Nanobody variants against a bacterial nitroreductase domain-containing protein

The nanobody covers a patch of helices and connecting loops on a bacterial nitroreductase domain-containing protein, where exposed hydrophobic side chains lie among lysines and glutamates. All structures and binding outcomes here are computed predictions, and none has been measured.

Target sequence: MNVWDAIETRKSYRVFKKDPVPKNLIKRILTAGGKAPSSANMQPWEFVVVAGQKRDELSQMMLKSFIGQKKGYDILGKNSFFPQELLDRRKKFFEDVFKKLSEHNESPMKYVMEGSLRFYDAPIMILVFIDKRIAKRFLFDIGASVQNVVLAAQSEGLGSHLLGLVLKYQETAKKMLQVPEEKEMVIGMCLGYPDMDNPINDFTPGRADLNQFVKWIGI

Starting nanobody: QVQLVESGGRLVQTGGSLRLSCAASGDTDDIVDVGWFRQAPGKEREFVAAIDGIYPFDIYADSVAGRFTISRDNAKNTVALQMNSLKPEDTAIYYCAASYWKSGTSFYAYWGQGTQVTVSS

Co-folded model of the target and the binder:
């Protein structure tokens, strides 16, 4: 699969097969992450790969903590100060996802929130860390590395989903996985073979037209 | 536990309008999503509309989009379905359903008894 095919076909999957992912394949995909550019070649990304019983235990602890909290917890934030155009895109996206889920008899907010903490039942959980001392300056470098991993996975017939909600439970994750306190979780990711027979995966979000995010000067 | 009671179903003429209401009681703070579903005689239950408990994300089946409007009143713990431009194929028992954070399923766990809507030619 060429890079354009990976970019065109990549999406966030919400249903995964239970088939194990070979460790050598995961190693190759993460090697692609290590080839990303970084400021002064500092390579600030740190990946923790979790599978098997430990993956299941951590997922269950995150879910239990989430369910035990008061209902109405604002995961998305109300963010009335955000630019309205971005809020409209978010509203459209969630309405489209929720329609797909509701048409297949899923309670959409419950599915998305609890599914995120189950890592959509994907066999591989990946937690991405950066040292707290450099976190704000080098988040772009983490993004470049993670996107390389995502595209490499797509090119190998794997699917992924980047997960933000798990950051609220990073202290539980660091304790269970023995990750030092000076590390900050940037994003979670699930990895596995997507279940393409499940119509919930038959969703591709819209994209803004080029002229909405590009301004040309001298060209 | 959550109890849901629908109201407002009746006989209306084609092209008419009708407003259904779903009143929730019990542990309503734990409700996640509220949806309307319908079942016509001899058919499977189908999704009609839903609204999220935290954000007002309005979701509609293609068959009702532009004709039906879902809304909620959090102060009264009610969800309404405004149905306009009704057609005979909208004839069904309409069910209100809710999901609940502490349930063991991502499906809608709580259902009302239903309210009959009949659209005559």
């Amino acid at each position: 699969m060429n890079v354009w095919d990976a970019i065109e076909t990549r999406k966030s999957y919400r249903v995964f097969k239970k088939d194990p992912v070979p460790k050598n394949l995961i190693k190759r995909i993460l090697t692609a992450g290590g080839k990303a550019p970084s400021s002064a070649n500092m390579q600030p990304w740190e990946f923790v790969v979790v599978a098997g019983q430990k993956r299941d235990e951590l997922s269950q602890m995150m879910l239990k903590s989430f369910i035990g909290q008061k209902k109405g917890y604002d995961i998305l934030g109300k963010n009335s100060f955000f630019p309205q155009e971005l809020l409209d895109r978010r509203k459209k996206f969630f309405e489209d996802v929720f329609k797909k889920l509701s048409e297949h008899n899923e309670s959409p907010m419950k599915y998305v929130m609890e599914g995120s903490l189950r890592f959509y039942d994907a066999p591989i959980m990946i937690l991405v860390f950066i040292d707290k001392r450099i976190a704000k300056r080098f988040l772009f470098d983490i993004g470049a590395s993670v996107q390389n991993v995502v595209l490499a996975a797509q090119s190998e017939g794997l699917g992924s989903h980047l997960l933000g909600l798990v950051l609220k439970y990073q202290e539980t994750a660091k304790k269970m996985l023995q990750v030092p306190e000076e590390k900050e979780m940037v994003i979670g990711m699930c990895l596995g073979y997507p279940d393409m027979d499940n119509p919930i995966n038959d969703f591709t979000p819209g994209r803004a037209d080029l002229n909405q995010f590009v301004k040309w000067i001298g060209i | 536990q959550v109890q849901l009671v629908e109201s407002g179903g009746r006989l209306v003429q084609t092209g008419g309008s009708l407003r259904l209401s779903c009143a929730a009681s019990g542990d309503t703070d734990d409700i996640v999503d509220v949806g309307w579903f319908r079942q016509a005689p001899g058919k499977e239950r189908e999704f009609v509309a839903a609204i999220d408990g935290i954000y007002p994300f309005d979701i509609y089946a293609d068959s009702v989009a532009g004709r039906f409007t879902i809304s909620r009143d959090n102060a009264k713990n009610t969800v309404a379905l405004q149905m306009n431009s009704l057609k005979p194929e909208d004839t069904a028992i309409y069910y209100c359903a809710a999901s609940y954070w502490k349930s063991g399923t991502s499906f809608y766990a709580y259902w009302g008894q239903g309210t009959q809507v009949t659209v005559s030619s």

Numbering runs sequentially along each chain, without an antibody scheme. In the starting design, our first lead, CDR1 lies against target M109, CDR2 reaches from target L76 to the helix bearing F98, and CDR3 follows target N105 through M113.

Trial 1, V32P+Y55K+F57L+S103M, is predicted to destabilize the complex greatly. In the current lead, V32 rests on target M109 and K110, Y55 and F57 share target L76, and the S103 backbone bonds to target K110. The variant cannot be placed reliably, so the loss of the CDR2 aromatic rings is only one plausible cause.

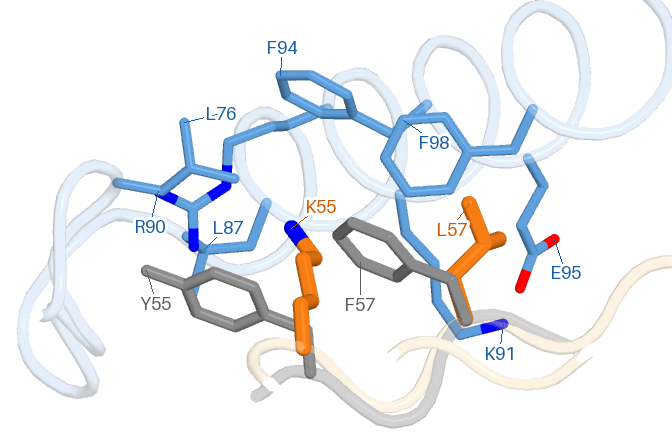
Y55K and F57L overlaid on the lead's pose near target L76, F94 and F98, with old side chains gray, new ones orange and target residues blue. Each close-up shows one of several predicted models, with close polar atoms joined by dashes; the discussion ignores those that don't recur across predictions.

Trial 2, Y100G+F107K, gives a predicted gain, and both substitutions are carried forward. F107 lay against target N105 and E106; lysine stays on E106 and adds a salt bridge to it. Binder position 100 bonds to target K110 through its backbone, which glycine does too. The charge pair, a less crowded CDR3 or both could be responsible.

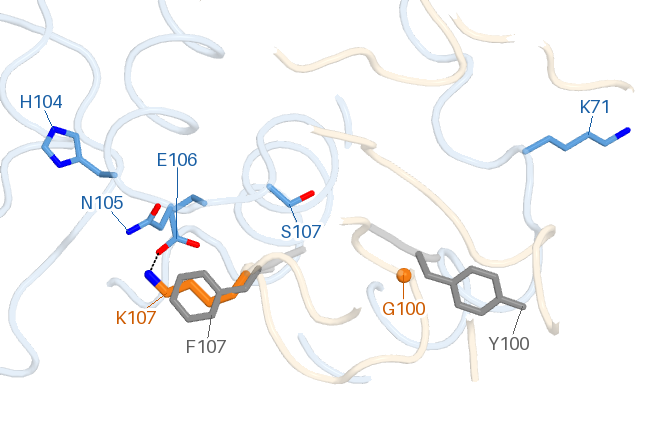
F107K and Y100G with target N105, E106 and S107.

In trial 3, D33E+I54T+Y108D is strongly disfavored by the calculation. D33 had hydrogen-bonded to target S107 and the backbone of M109 and K110, I54 touched target Y73, and Y108 covered target E106 and S107. No dependable pose emerges. Glutamate may overreach the aspartate's site, and D108 would put an acid beside target E106.

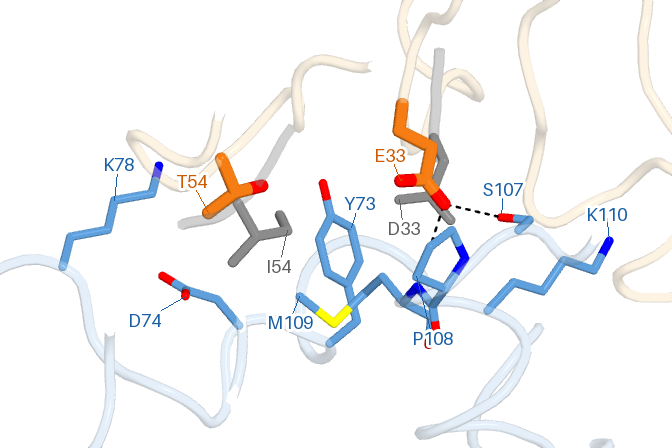
D33E and I54T with target Y73, S107, M109 and K110.

Trial 4, D52W+W101R+K107L, is expected to hurt. W52 adds contact with target F98, but L107 forfeits the salt bridge to target E106. R101 gives up tryptophan's packing on target F66 and M113, turning toward K70 and the I67 backbone. Any of the three substitutions could contribute.

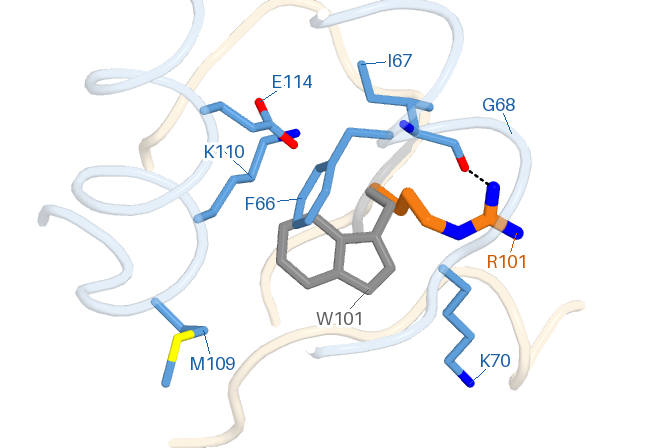
W101R among target F66, I67, K70 and K110.

Trial 5, I54L+W101R, leaves predicted binding about level, and the current lead stays. Arginine again finds the target I67 backbone, while L54 touches target D74 as well as Y73. Unless leucine is compensating, arginine is tolerated here, which points toward D52W or K107L as the trouble in trial 4.

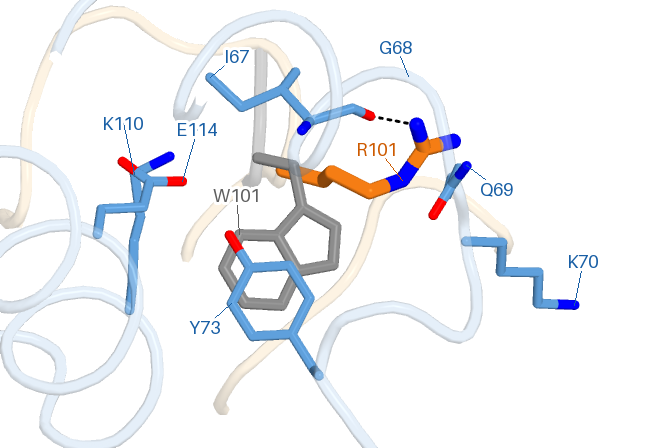
W101R among target I67, K70, Y73 and K110.

Trial 6 combines T105Y+Y108R, for a large predicted loss. The T105 backbone had bonded to target K110, and Y108 lay over target E106 and S107. The variant's placement is uncertain, but a bulky ring at the first position and a flexible charge at the second might unsettle CDR3.

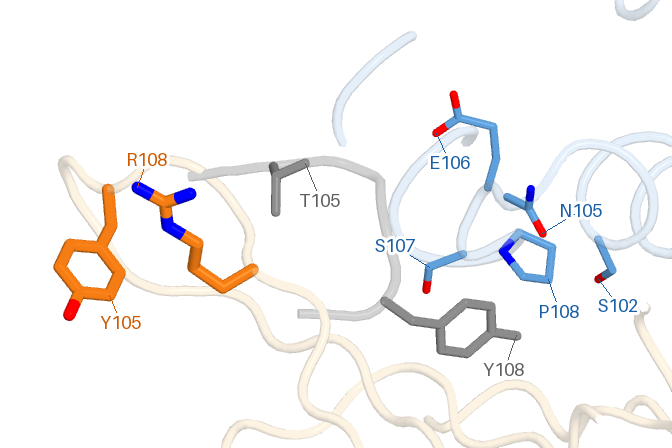
Y108R and T105Y overlaid on the lead's pose beside target E106, S107 and P108.

Trial 7, D58T+I59Y+Y108H, is predicted to stabilize the complex and becomes the current lead. D58 sat near target E95, acid against acid; threonine removes that pairing and bonds to E95 through its backbone. Y59 keeps isoleucine's contacts with target F98 and K99 and extends to S102 and P108, while H108 retains target S107. Charge relief and broader packing probably outweigh the accompanying loss of binder D33's contacts with target P108 and M109.

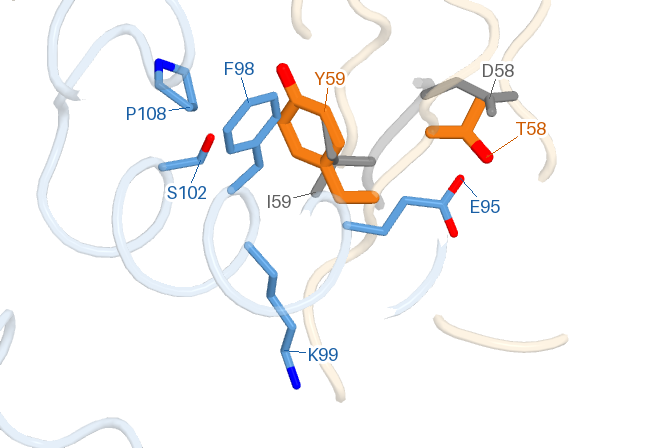
I59Y and D58T with target E95, F98, K99, S102 and P108.

The calculation heavily disfavors trial 8, T58A+Y59F+S99F+K107T. It removes the S99 hydroxyl that bonds to target S107 and the lysine that pairs with target E106, along with the hydroxyls of binder T58 and Y59. Without a trustworthy pose, these effects cannot be untangled.

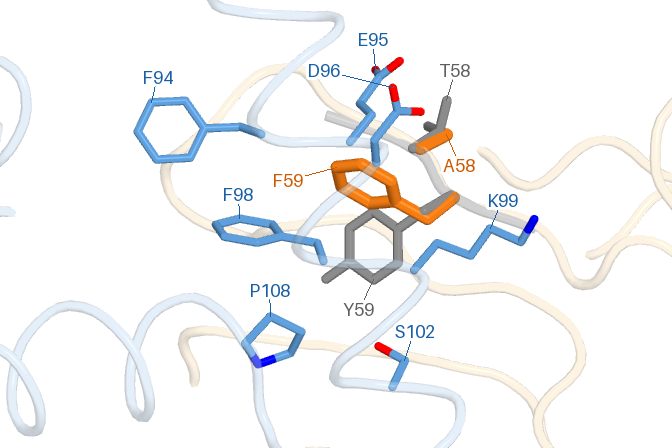
Y59F and T58A overlaid on the lead's pose near target E95, F98 and S102.

Trial 9, W101Y+T105P+K107D, is expected to hurt badly. W101 had nestled against target F66, I75, M109 and K110, and the T105 backbone bonded to target K110. No convincing arrangement is found. Proline could distort the loop, and aspartate would turn the attraction to target E106 into repulsion.

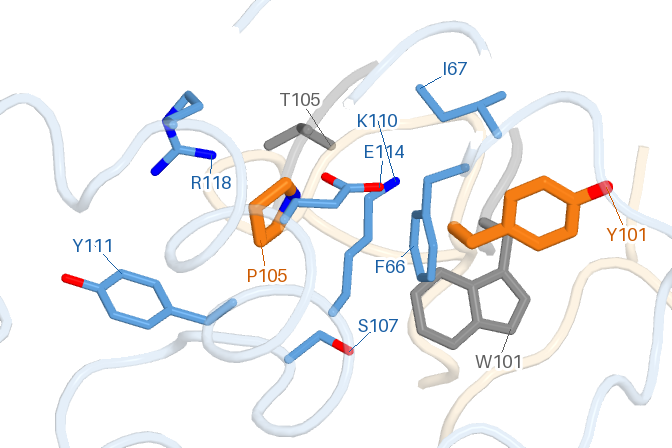
W101Y and T105P overlaid on the lead's pose near target F66, K110 and Y111.

With S103T+S106K, trial 10 brings a predicted loss. T103 still bonds to target K110. K106 keeps the backbone pairing with target S107, but loses serine's hydrogen bond to target E106 and brings a positive charge near target R118. That makes the lysine the likelier cause, though it is not tested alone.

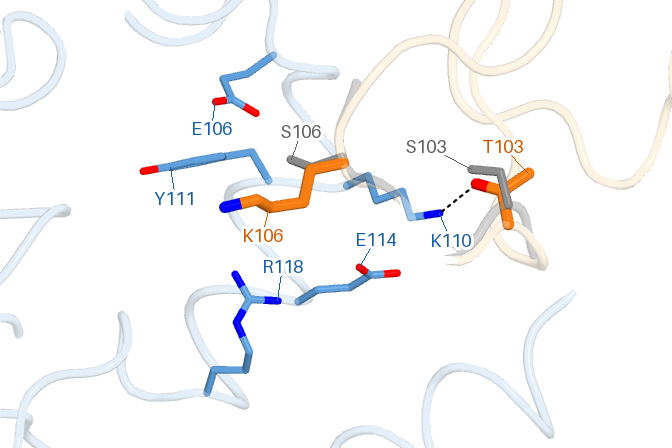
S106K and S103T with target E106, K110, Y111 and R118.

Trial 11, Y55V+S103A, is predicted to destabilize the complex. Y55 had hydrogen-bonded to target D74 and the backbone of I75 and L76, while leaning on L76 and M109. Valine, short and nonpolar, touches only target Y73. A103 trades a side-chain bond to target K110 for a backbone one, so either missing hydroxyl may matter.

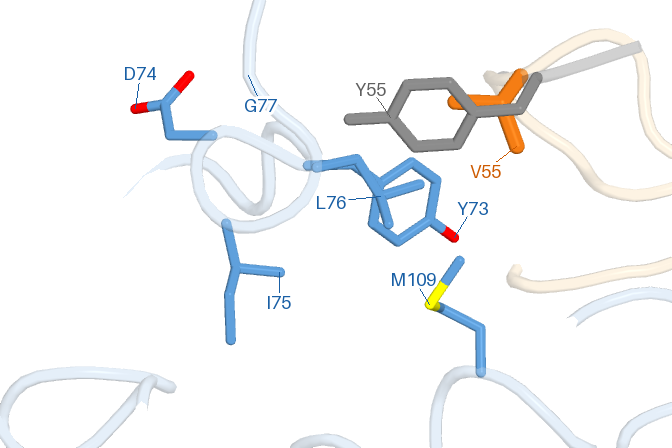
Y55V beside target Y73, D74, I75 and L76.

Trial 12, D33E+Y59L+G100A, produces a steep predicted loss. D33 had bonded to target S107, Y59 spanned target F98 and P108, and the G100 backbone held target K110. The new contacts cannot be read with confidence. Both variants carrying D33E fare very poorly, which suggests a length restriction without proving one.

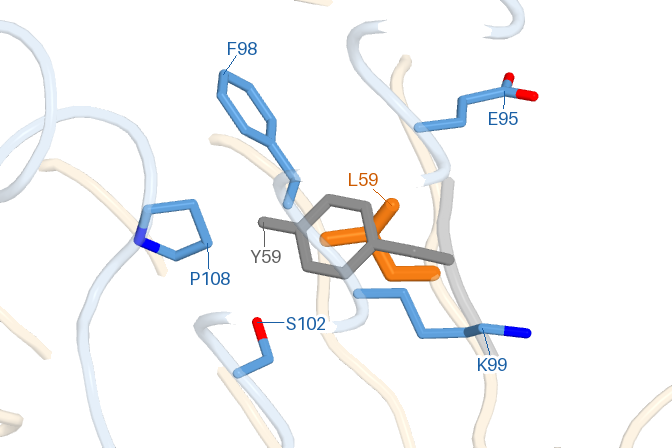
Y59L beside target F98, K99, S102 and P108.

In trial 13, Y59D+S99D is expected to hurt severely. Y59 had supplied broad packing around target F98, and S99 a hydrogen bond to target S107. The variant has no well-defined placement, but burying carboxylates in these positions, near an already acid-rich helix, would probably be costly.

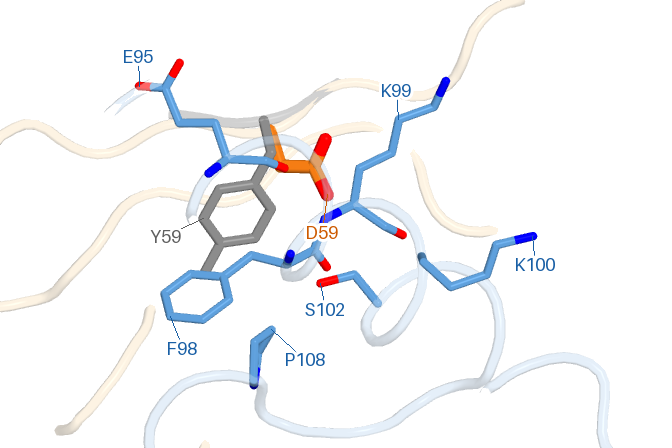
Y59D overlaid on the lead's pose near target E95, F98 and K99.

Trial 14, V32Q+D52L+T58N, is sharply disfavored by the calculation. Q32 adds hydrogen bonds to target S107 and the K110 backbone, L52 settles on target F98 and M109, which aspartate only grazed, and N58 keeps the backbone bond to target E95. Elsewhere, Y59 loses its packing against target S102, and W101 against target K110. These contacts do not explain so large a drop.

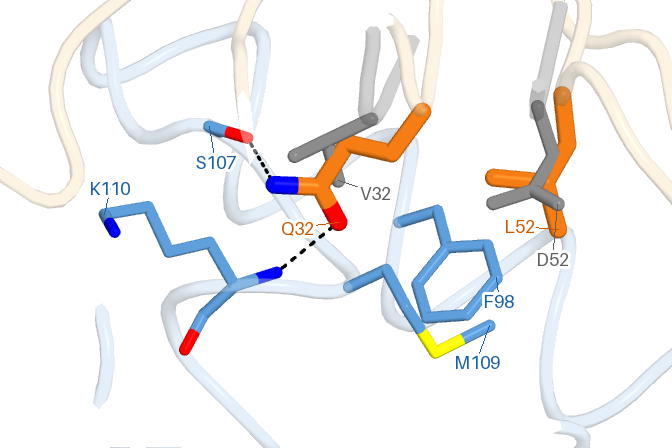
V32Q and D52L with target F98, S107, M109 and K110.

Trial 15, G100Y+S103A, is another large predicted loss. Both original residues bonded to target K110, G100 by its backbone and S103 by its hydroxyl, and the variant gives no reliable geometry. Together with trial 2, this hints that glycine suits the loop better than tyrosine, although neither trial isolates it.

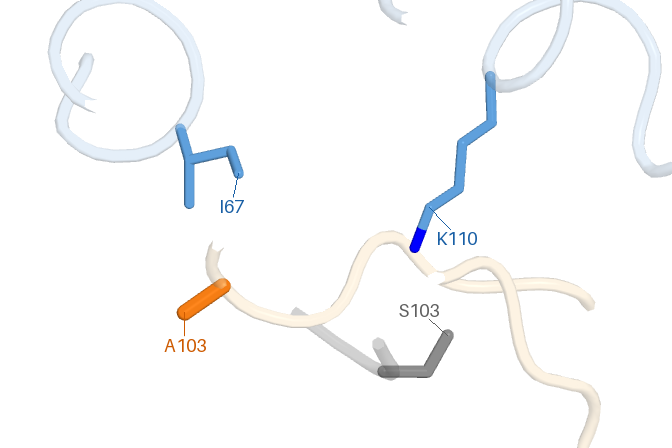
S103A overlaid on the lead's pose near target I67 and K110.

Trial 16, I54V+Y59W+S106T+H108F, is expected to help, and all four substitutions enter the current lead. W59 spreads over target E95, F98, K99 and P108, hydrogen-bonding to S102 and the F98 backbone. F108 covers target E106 through P108, V54 meets target M109, and T106 preserves serine's interactions. The larger rings plausibly fill this surface better, even as binder Y55 and F57 lose contacts with target L76.

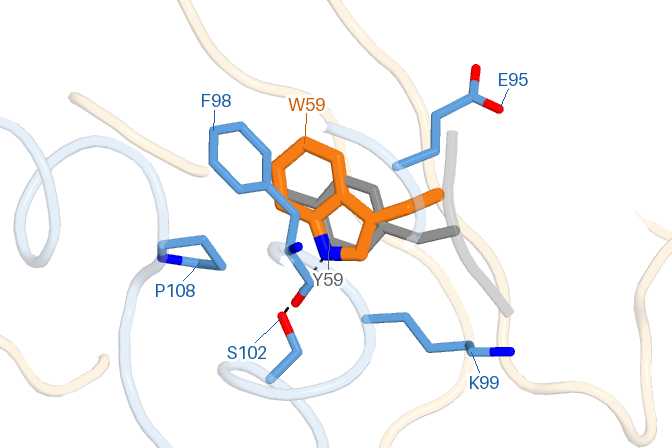
Y59W with target E95, F98, K99, S102 and P108.

Trial 17, W59Y+F108Y, is disfavored by the calculation. Y59 still packs along the helix but lacks tryptophan's hydrogen bonds and its reach to target E95, while Y108 loses target P108. Either change could account for the difference.

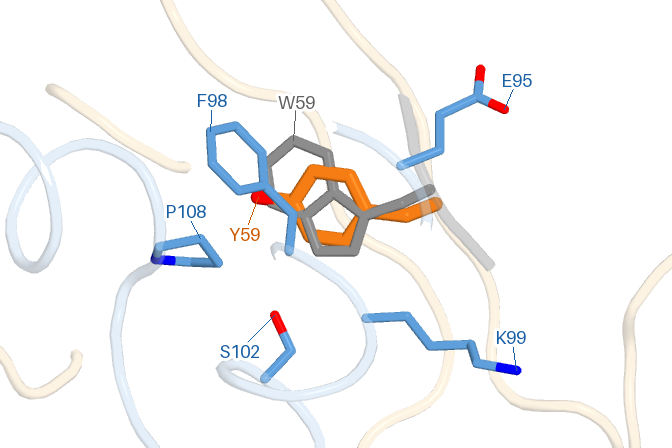
W59Y with target E95, F98, K99, S102 and P108.

The best design overall comes from trial 16, with a large predicted gain over the start. It carries I54V+D58T+I59W+Y100G+S106T+F107K+Y108F.

Final nanobody: QVQLVESGGRLVQTGGSLRLSCAASGDTDDIVDVGWFRQAPGKEREFVAAIDGVYPFTWYADSVAGRFTISRDNAKNTVALQMNSLKPEDTAIYYCAASGWKSGTTKFAYWGQGTQVTVSS

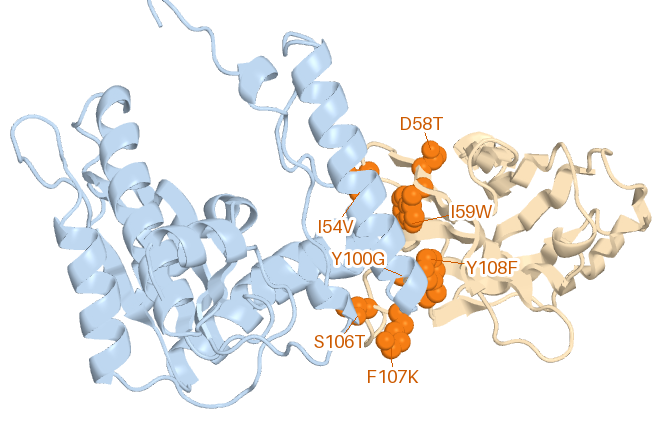
The whole final complex, with the target pale blue, the binder pale orange and side chains that differ from the start as orange spheres.

The predictions favor a binder that covers target F98, P108 and M109 while hydrogen-bonding along target E106 through K110. On the nanobody, that means a large aromatic at 59, preferably tryptophan, phenylalanine at 108, and hydrophobic packing from V32, V54, Y55 and F57. Short polar side chains at 33, 99, 103 and 106 supply hydrogen bonds, glycine suits 100, and lysine at 107 complements target E106. Binder position 101 packs well as tryptophan but appears to accept arginine.

The calculation tends to disfavor like charges close together, such as acids at binder 58, 107 or 108 near target E95 and E106, or lysine at binder 106 near target R118. Variants that enlarge binder 33, 52 or 99, or strip the rings from 55 or 59, also fare poorly. Because the substitutions always come in groups, each of these single-position preferences remains an inference.